Q: What is the target, and where is the site?

A: It is an antitoxin VbhA domain-containing protein from Rothia, possibly just one domain of it. The site is largely helical, with a loop near the N-terminus.

Q: Here is the target: MAEYFDLPERYPELFAQLNDKQKRGITQTLASAWLEGYTHSREEVAQLIDLELGRITFEEYKQKTLDRIASRRNLEESE

And the starting nanobody, numbered sequentially along its chain: DVQLQESGGGLVQAGGSLRLSCAASGSISDFLIVGWWRQAPGKEREFVARIGSSGNTHLADSVKGRFTISIDSAENTLALQMNRLKPEDTAVYYCFALDKRLYWGQGTQVTVSS

Predicted complex (target, then binder):
Amino acid sequence: MAEYFDLPERYPELFAQLNDKQKRGITQTLASAWLEGYTHSREEVAQLIDLELGRITFEEYKQKTLDRIASRRNLEESE
Amino acid sequence: DVQLQESGGGLVQAGGSLRLSCAASGSISDFLIVGWWRQAPGKEREFVARIGSSGNTHLADSVKGRFTISIDSAENTLALQMNRLKPEDTAVYYCFALDKRLYWGQGTQVTVSS
Repeated sequence: MAEYFDLPERYPELFAQLNDKQKRGITQTLASAWLEGYTHSREEVAQLIDLELGRITFEEYKQKTLDRIASRRNLEESE
Repeated sequence: DVQLQESGGGLVQAGGSLRLSCAASGSISDFLIVGWWRQAPGKEREFVARIGSSGNTHLADSVKGRFTISIDSAENTLALQMNRLKPEDTAVYYCFALDKRLYWGQGTQVTVSS
């Protein structure tokens, strides 16, 4: 099985927005989920970085997550 | 390559305590995440505890309040203090460390008798 955590290398332009401290924090969050079996998508990584950079509030971040869940359900219905 | 070596396992009666240690060939403090998994016979590997490079810790609900994870900087070891052990804690315990690659130890057997 793949035993490498490579999200920072997979999305270098997203991580380029962060200083070293922010990179460590974001990487820590993503790696923690990865260890438990969840790999963040590019969209999820970008939104987490937007939250870290203050571009969105935590409430906005939560709403974007809920909207993604709703959109996945609607894809099968051609909403 | 990073090498991890667990120690401290053994046979203990229910209610007892054990302290597991994990030594690494490099500095334990340099990893992104270090922690412990366990696997009982016939079961899937189960997360036990982890500690991140910022010092934040997370323990599985099944061990919260009984187990403590820590890094001993003087000994360069990761430790798992296990108190009030129960028969259901019987498993092989594995140390793990993540930088970019996930490394595992060989495991140490913990057996809790009634």

What is known about the pair?

A: The starting design has no reliable modelled placement. All structures and outcomes here are computed, with no binding measured.

Q: The first candidate puts L32E and I33R in the nanobody's CDR1. What happens?

A: Neither original residue has dependable contacts. Predicted affinity is lower, and with the placement still uncertain, the cause is unclear.

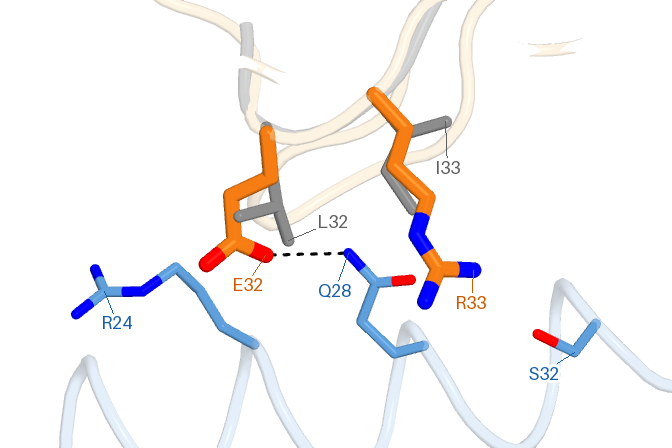
L32E and I33R near target Arg24, Gln28 and Ser32, with the old binder laid onto the new pose (old side chains gray, new orange, target blue). Only one of the repeated predictions is pictured each time, with dashes for its possible hydrogen bonds; only those that persist from model to model count as bonds in the text.

Q: What about G52K in CDR2 with L98I in CDR3?

A: Again there are no established contacts to start from. The pair is predicted to be harmful, and the nanobody remains unsettled.

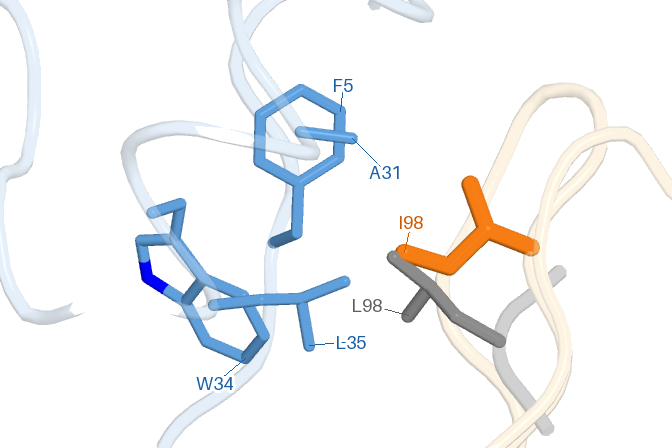
L98I with target Phe5, Ala31, Trp34 and Leu35.

Q: And G52K with K100I?

A: Neither Gly52 nor Lys100 of the nanobody has a known partner. Predicted affinity is lower, with no trustworthy interface to explain it.

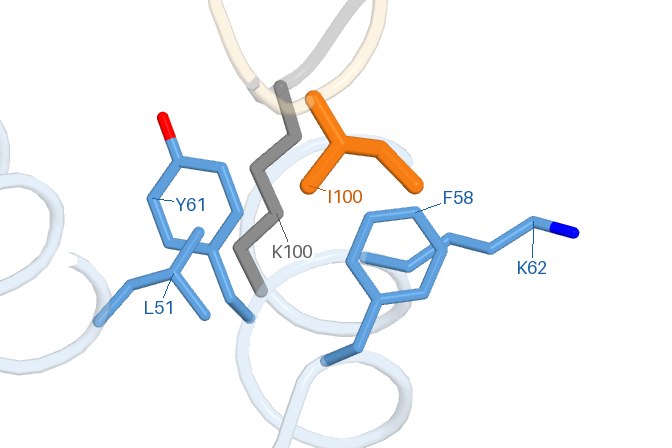
K100I with target Leu51, Phe58, Tyr61 and Lys62, the old binder laid onto the new pose.

Q: How do K100R and L102A fare?

A: Both CDR3 positions lack defined contacts. This candidate is predicted to be harmful, and its placement stays in doubt.

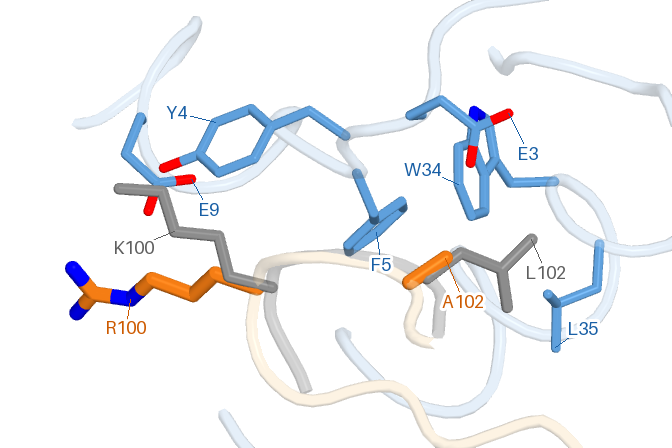
K100R and L102A with target Tyr4, Phe5, Glu9, Trp34 and Leu35.

Q: What of F96S with L102W?

A: Neither old side chain can be placed against the target. Predicted affinity is lower and no clear arrangement emerges, so the starting sequence remains the working design.

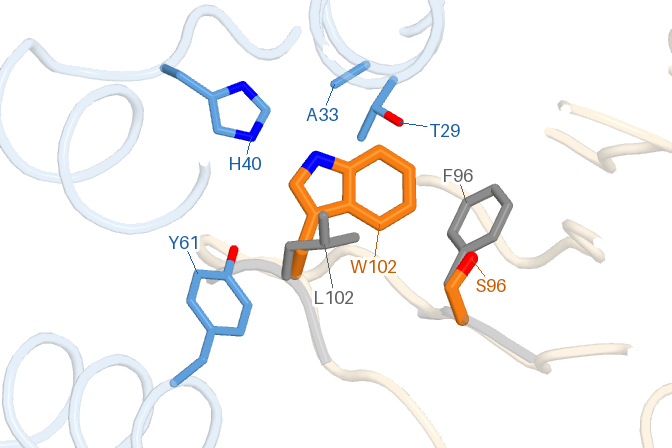
F96S and L102W with target Thr29, Ala33, His40 and Tyr61, the old binder laid onto the new pose.

Q: What do S53N and N56L do in CDR2?

A: The old residues have no reliable contacts. Predicted affinity is higher, and this becomes the working design. The nanobody now settles, its Asn53 grazing target Arg24 and Gln28, and its Leu56 making a backbone hydrogen bond with Gln28. These contacts may anchor the loop, though neither substitution can be credited alone.

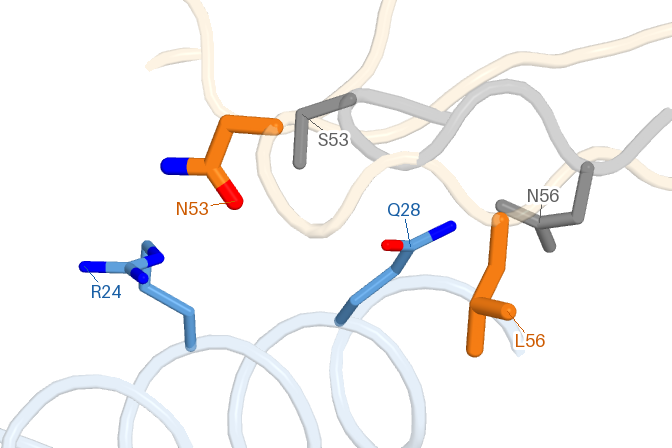
S53N and N56L with target Arg24 and Gln28.

Q: What about adding S54E and L102K?

A: Nanobody Ser54 rests against target Arg24 and hydrogen-bonds to Gln28, while Leu102 touches target Leu35. The pair is predicted to be helpful and is carried forward. Glu54 only brushes target Arg24, Gly25 and Gln28, Lys102 lies against target Trp34, and nanobody Arg50 stops packing on target Ser32. A negative charge near Arg24 may help, but the contacts alone do not explain the gain.

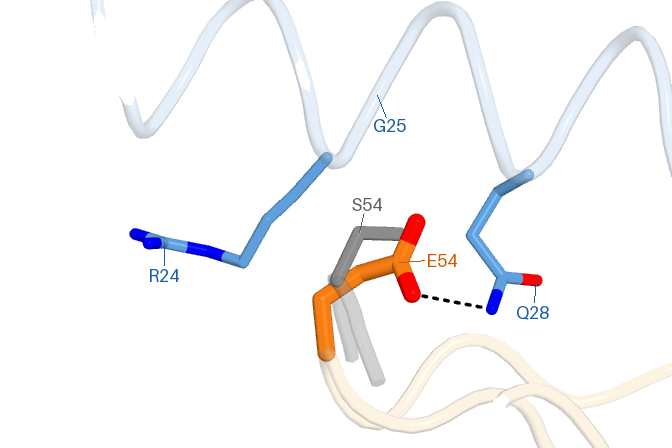
S54E with target Arg24, Gly25 and Gln28.

Q: And I33G with L98I?

A: Nanobody Ile33 meets target Ala31 and Leu35, and Leu98 meets target Trp34 and Leu35. Predicted affinity is far lower, and the placement becomes uncertain. Removing one side chain and reshaping another probably spoils the fit on this hydrophobic patch.

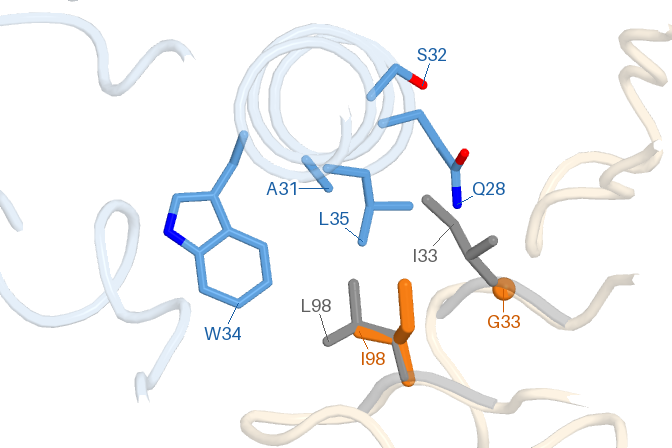
I33G and L98I with target Ala31, Trp34 and Leu35, the variant laid onto the earlier pose.

Q: How does L32W with F96S turn out?

A: Nanobody Leu32 touches target Phe5, Thr27, Gln28 and Ala31, with a backbone hydrogen bond to Gln28. Phe96 sits on target Leu35. The candidate is predicted to be very harmful, and no dependable pose remains. Tryptophan may be too bulky, and serine may leave Leu35 poorly covered.

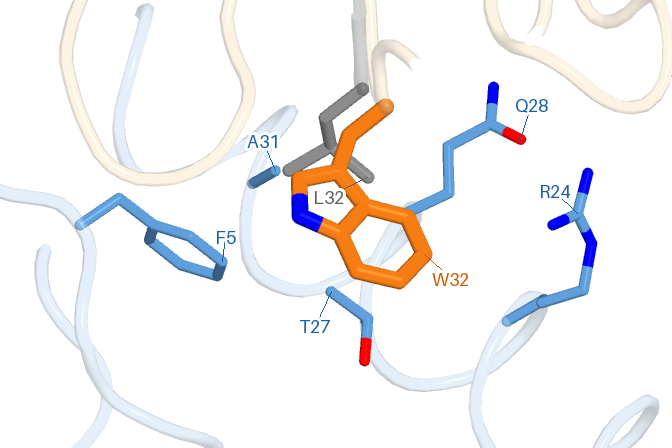
L32W with target Phe5, Thr27, Gln28 and Ala31.

Q: What about L32G with E54Y?

A: Nanobody Leu32 has those same contacts, and Glu54 skims target Arg24, Gly25 and Gln28. Predicted affinity is much lower, with the docking again unresolved. Lost packing at position 32 or lost charge at 54 could be responsible.

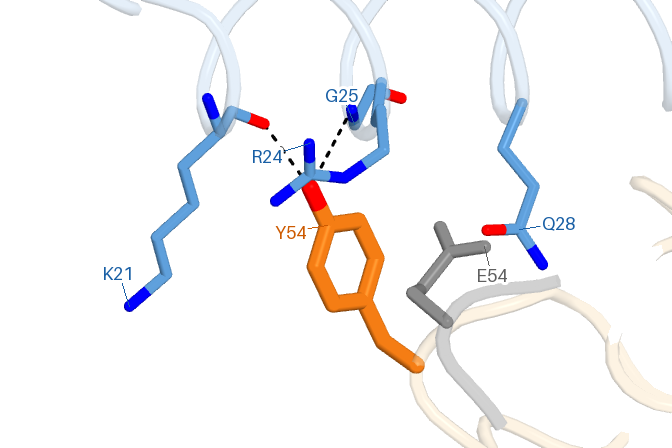
E54Y with target Lys21, Arg24, Gly25 and Gln28.

Q: And E54S with L98V?

A: Nanobody Glu54 has only its light contacts, while Leu98 leans on target Trp34 and Leu35. This pair is predicted to be harmful. Ser54 recovers its earlier contacts, and Val98 keeps both partners. Target Gln28 gains a hydrogen bond with nanobody Leu56 but loses those with Leu32 and Asn53. The missing charge or shorter hydrophobic side chain may outweigh the new bonds.

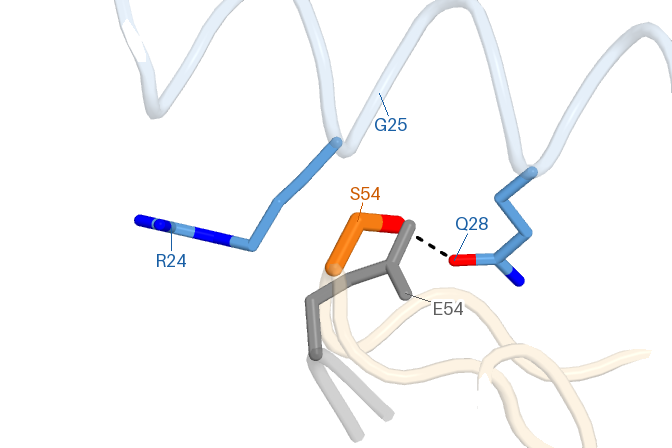
E54S with target Arg24, Gly25 and Gln28.

Q: What happens with L32H and K102W?

A: Nanobody Leu32 sits among target Phe5, Thr27, Gln28 and Ala31, and Lys102 against target Trp34. Predicted affinity is far lower, and the model cannot place the nanobody with confidence. Either ring may fit poorly where an open chain sat.

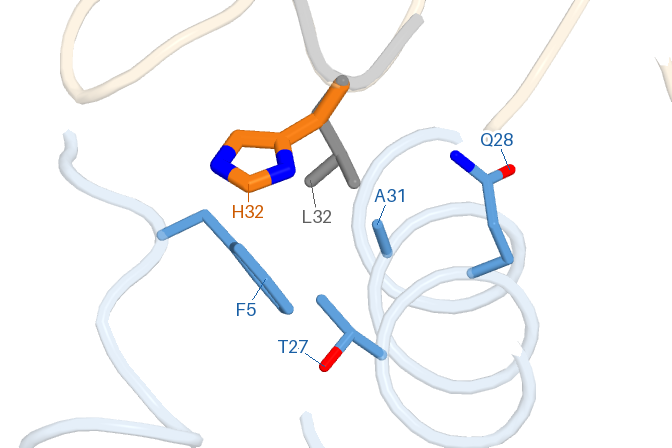
L32H with target Phe5, Thr27, Gln28 and Ala31, the variant laid onto the earlier pose.

Q: And S29L with L32V?

A: Nanobody Ser29 has no consistent contact, while Leu32 has the four partners just named. The pair is predicted to be very helpful and becomes the working design. Leu29 also stays clear, and Val32 touches only target Thr27 and Gln28. Nanobody Asn53 trades its hydrogen bond to Gln28 for packing on Arg24. Nanobody Ile33 gains contact with target Ser32, and Arg50 with target Glu36, while Glu54 now forms salt bridges with target Lys21 and Arg24. The compact valine may let the loops seat better, though Leu29 could contribute indirectly.

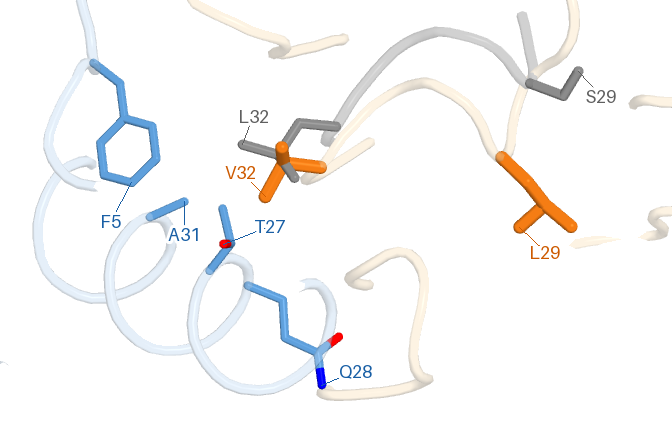
S29L and L32V with target Phe5, Thr27, Gln28 and Ala31.

Q: What do G55V and L98T do?

A: Nanobody Gly55 has a backbone hydrogen bond with target Gln28, and Leu98 lies on target Trp34 and Leu35. Predicted affinity is much lower. Val55 makes no lasting contact, while Thr98 keeps both partners. CDR1 gains backbone hydrogen bonds, but Glu54 loses its salt bridge to target Lys21. Valine may distort CDR2, and polar threonine may suit the hydrophobic patch less well.

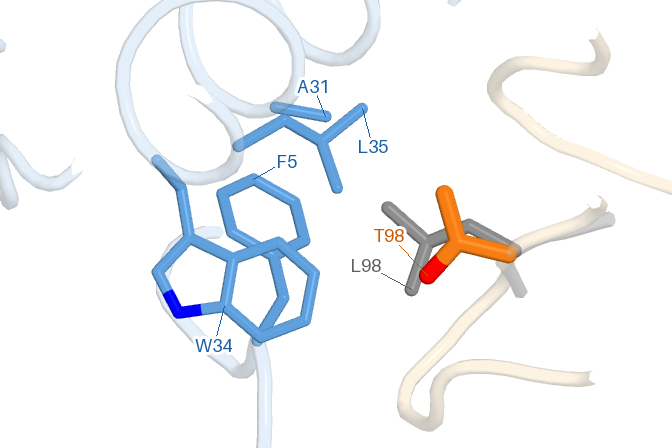
L98T with target Phe5, Ala31, Trp34 and Leu35.

Q: What about V32L with E54S?

A: Nanobody Val32 touches target Thr27 and Gln28, and Glu54 pairs with target Lys21 and Arg24. Reverting both is predicted to be very harmful. Leu32 reaches target Phe5 and Ala31 again, and Ser54 hydrogen-bonds to Gln28, but its position's salt bridges vanish. So does the packing of nanobody Ile33 on target Ser32 and Arg50 on Glu36. Lost charge pairing and altered seating are both plausible causes.

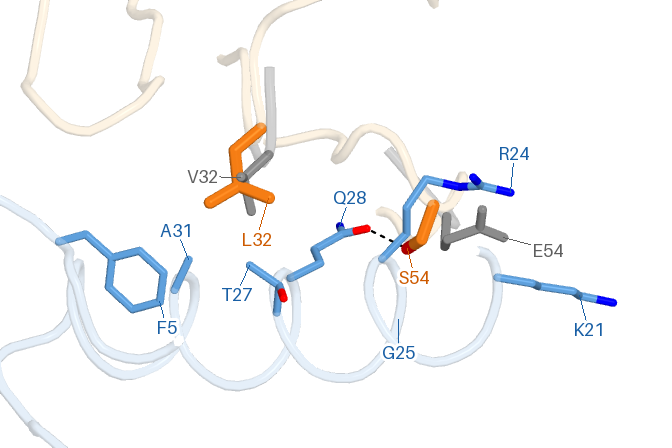
V32L and E54S with target Phe5, Lys21, Arg24, Thr27, Gln28 and Ala31.

Q: And G52T with K100R?

A: Nanobody Gly52 just grazes target Gln28. Lys100 forms a salt bridge with target Glu9 and a backbone-to-backbone hydrogen bond with Phe5. Predicted affinity is far lower. Thr52 packs against and hydrogen-bonds to Gln28, but Arg100 keeps only the Phe5 bond, and nanobody Arg50 loses its hydrogen bond to target Ser32. Arginine may lack the right geometry for Glu9, or threonine may nudge CDR2 aside.

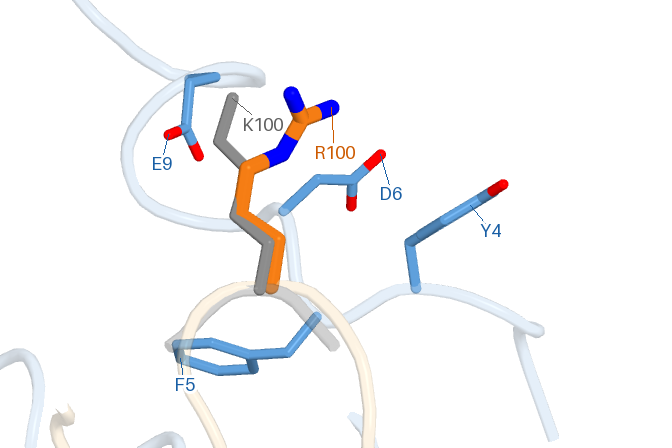
K100R with target Tyr4, Phe5, Asp6 and Glu9.

Q: Which design is best overall?

A: The one carrying S29L, L32V, S53N, S54E, N56L and L102K. Its modelled interface is confident, and its predicted affinity is far higher than the start's.

Its sequence is: DVQLQESGGGLVQAGGSLRLSCAASGSILDFVIVGWWRQAPGKEREFVARIGNEGLTHLADSVKGRFTISIDSAENTLALQMNRLKPEDTAVYYCFALDKRKYWGQGTQVTVSS

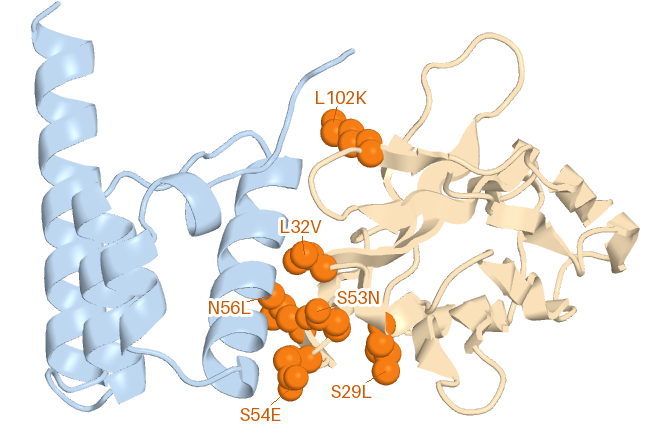
The final complex, target pale blue and nanobody pale orange, with side chains that differ from the start as orange spheres.

Q: What does this target want from a binder?

A: The predictions favor hydrophobic cover for target Trp34 and Leu35, supplied by nanobody Ile33, Phe96, Leu98 and the stem of Lys102, with compact Val32 against target Thr27 and Gln28. Gln28 also takes backbone hydrogen bonds from nanobody positions 54 to 56.

They favor complementary charges too: nanobody Glu54 for target Lys21 and Arg24, Arg50 for target Glu36, and Lys100 for target Glu9.

They disfavor rings or glycine at nanobody position 32, losing the acid at 54, beta-branched residues at 98, and replacing Gly52 or Gly55. Since every candidate pairs two substitutions, these single-position preferences remain inferences.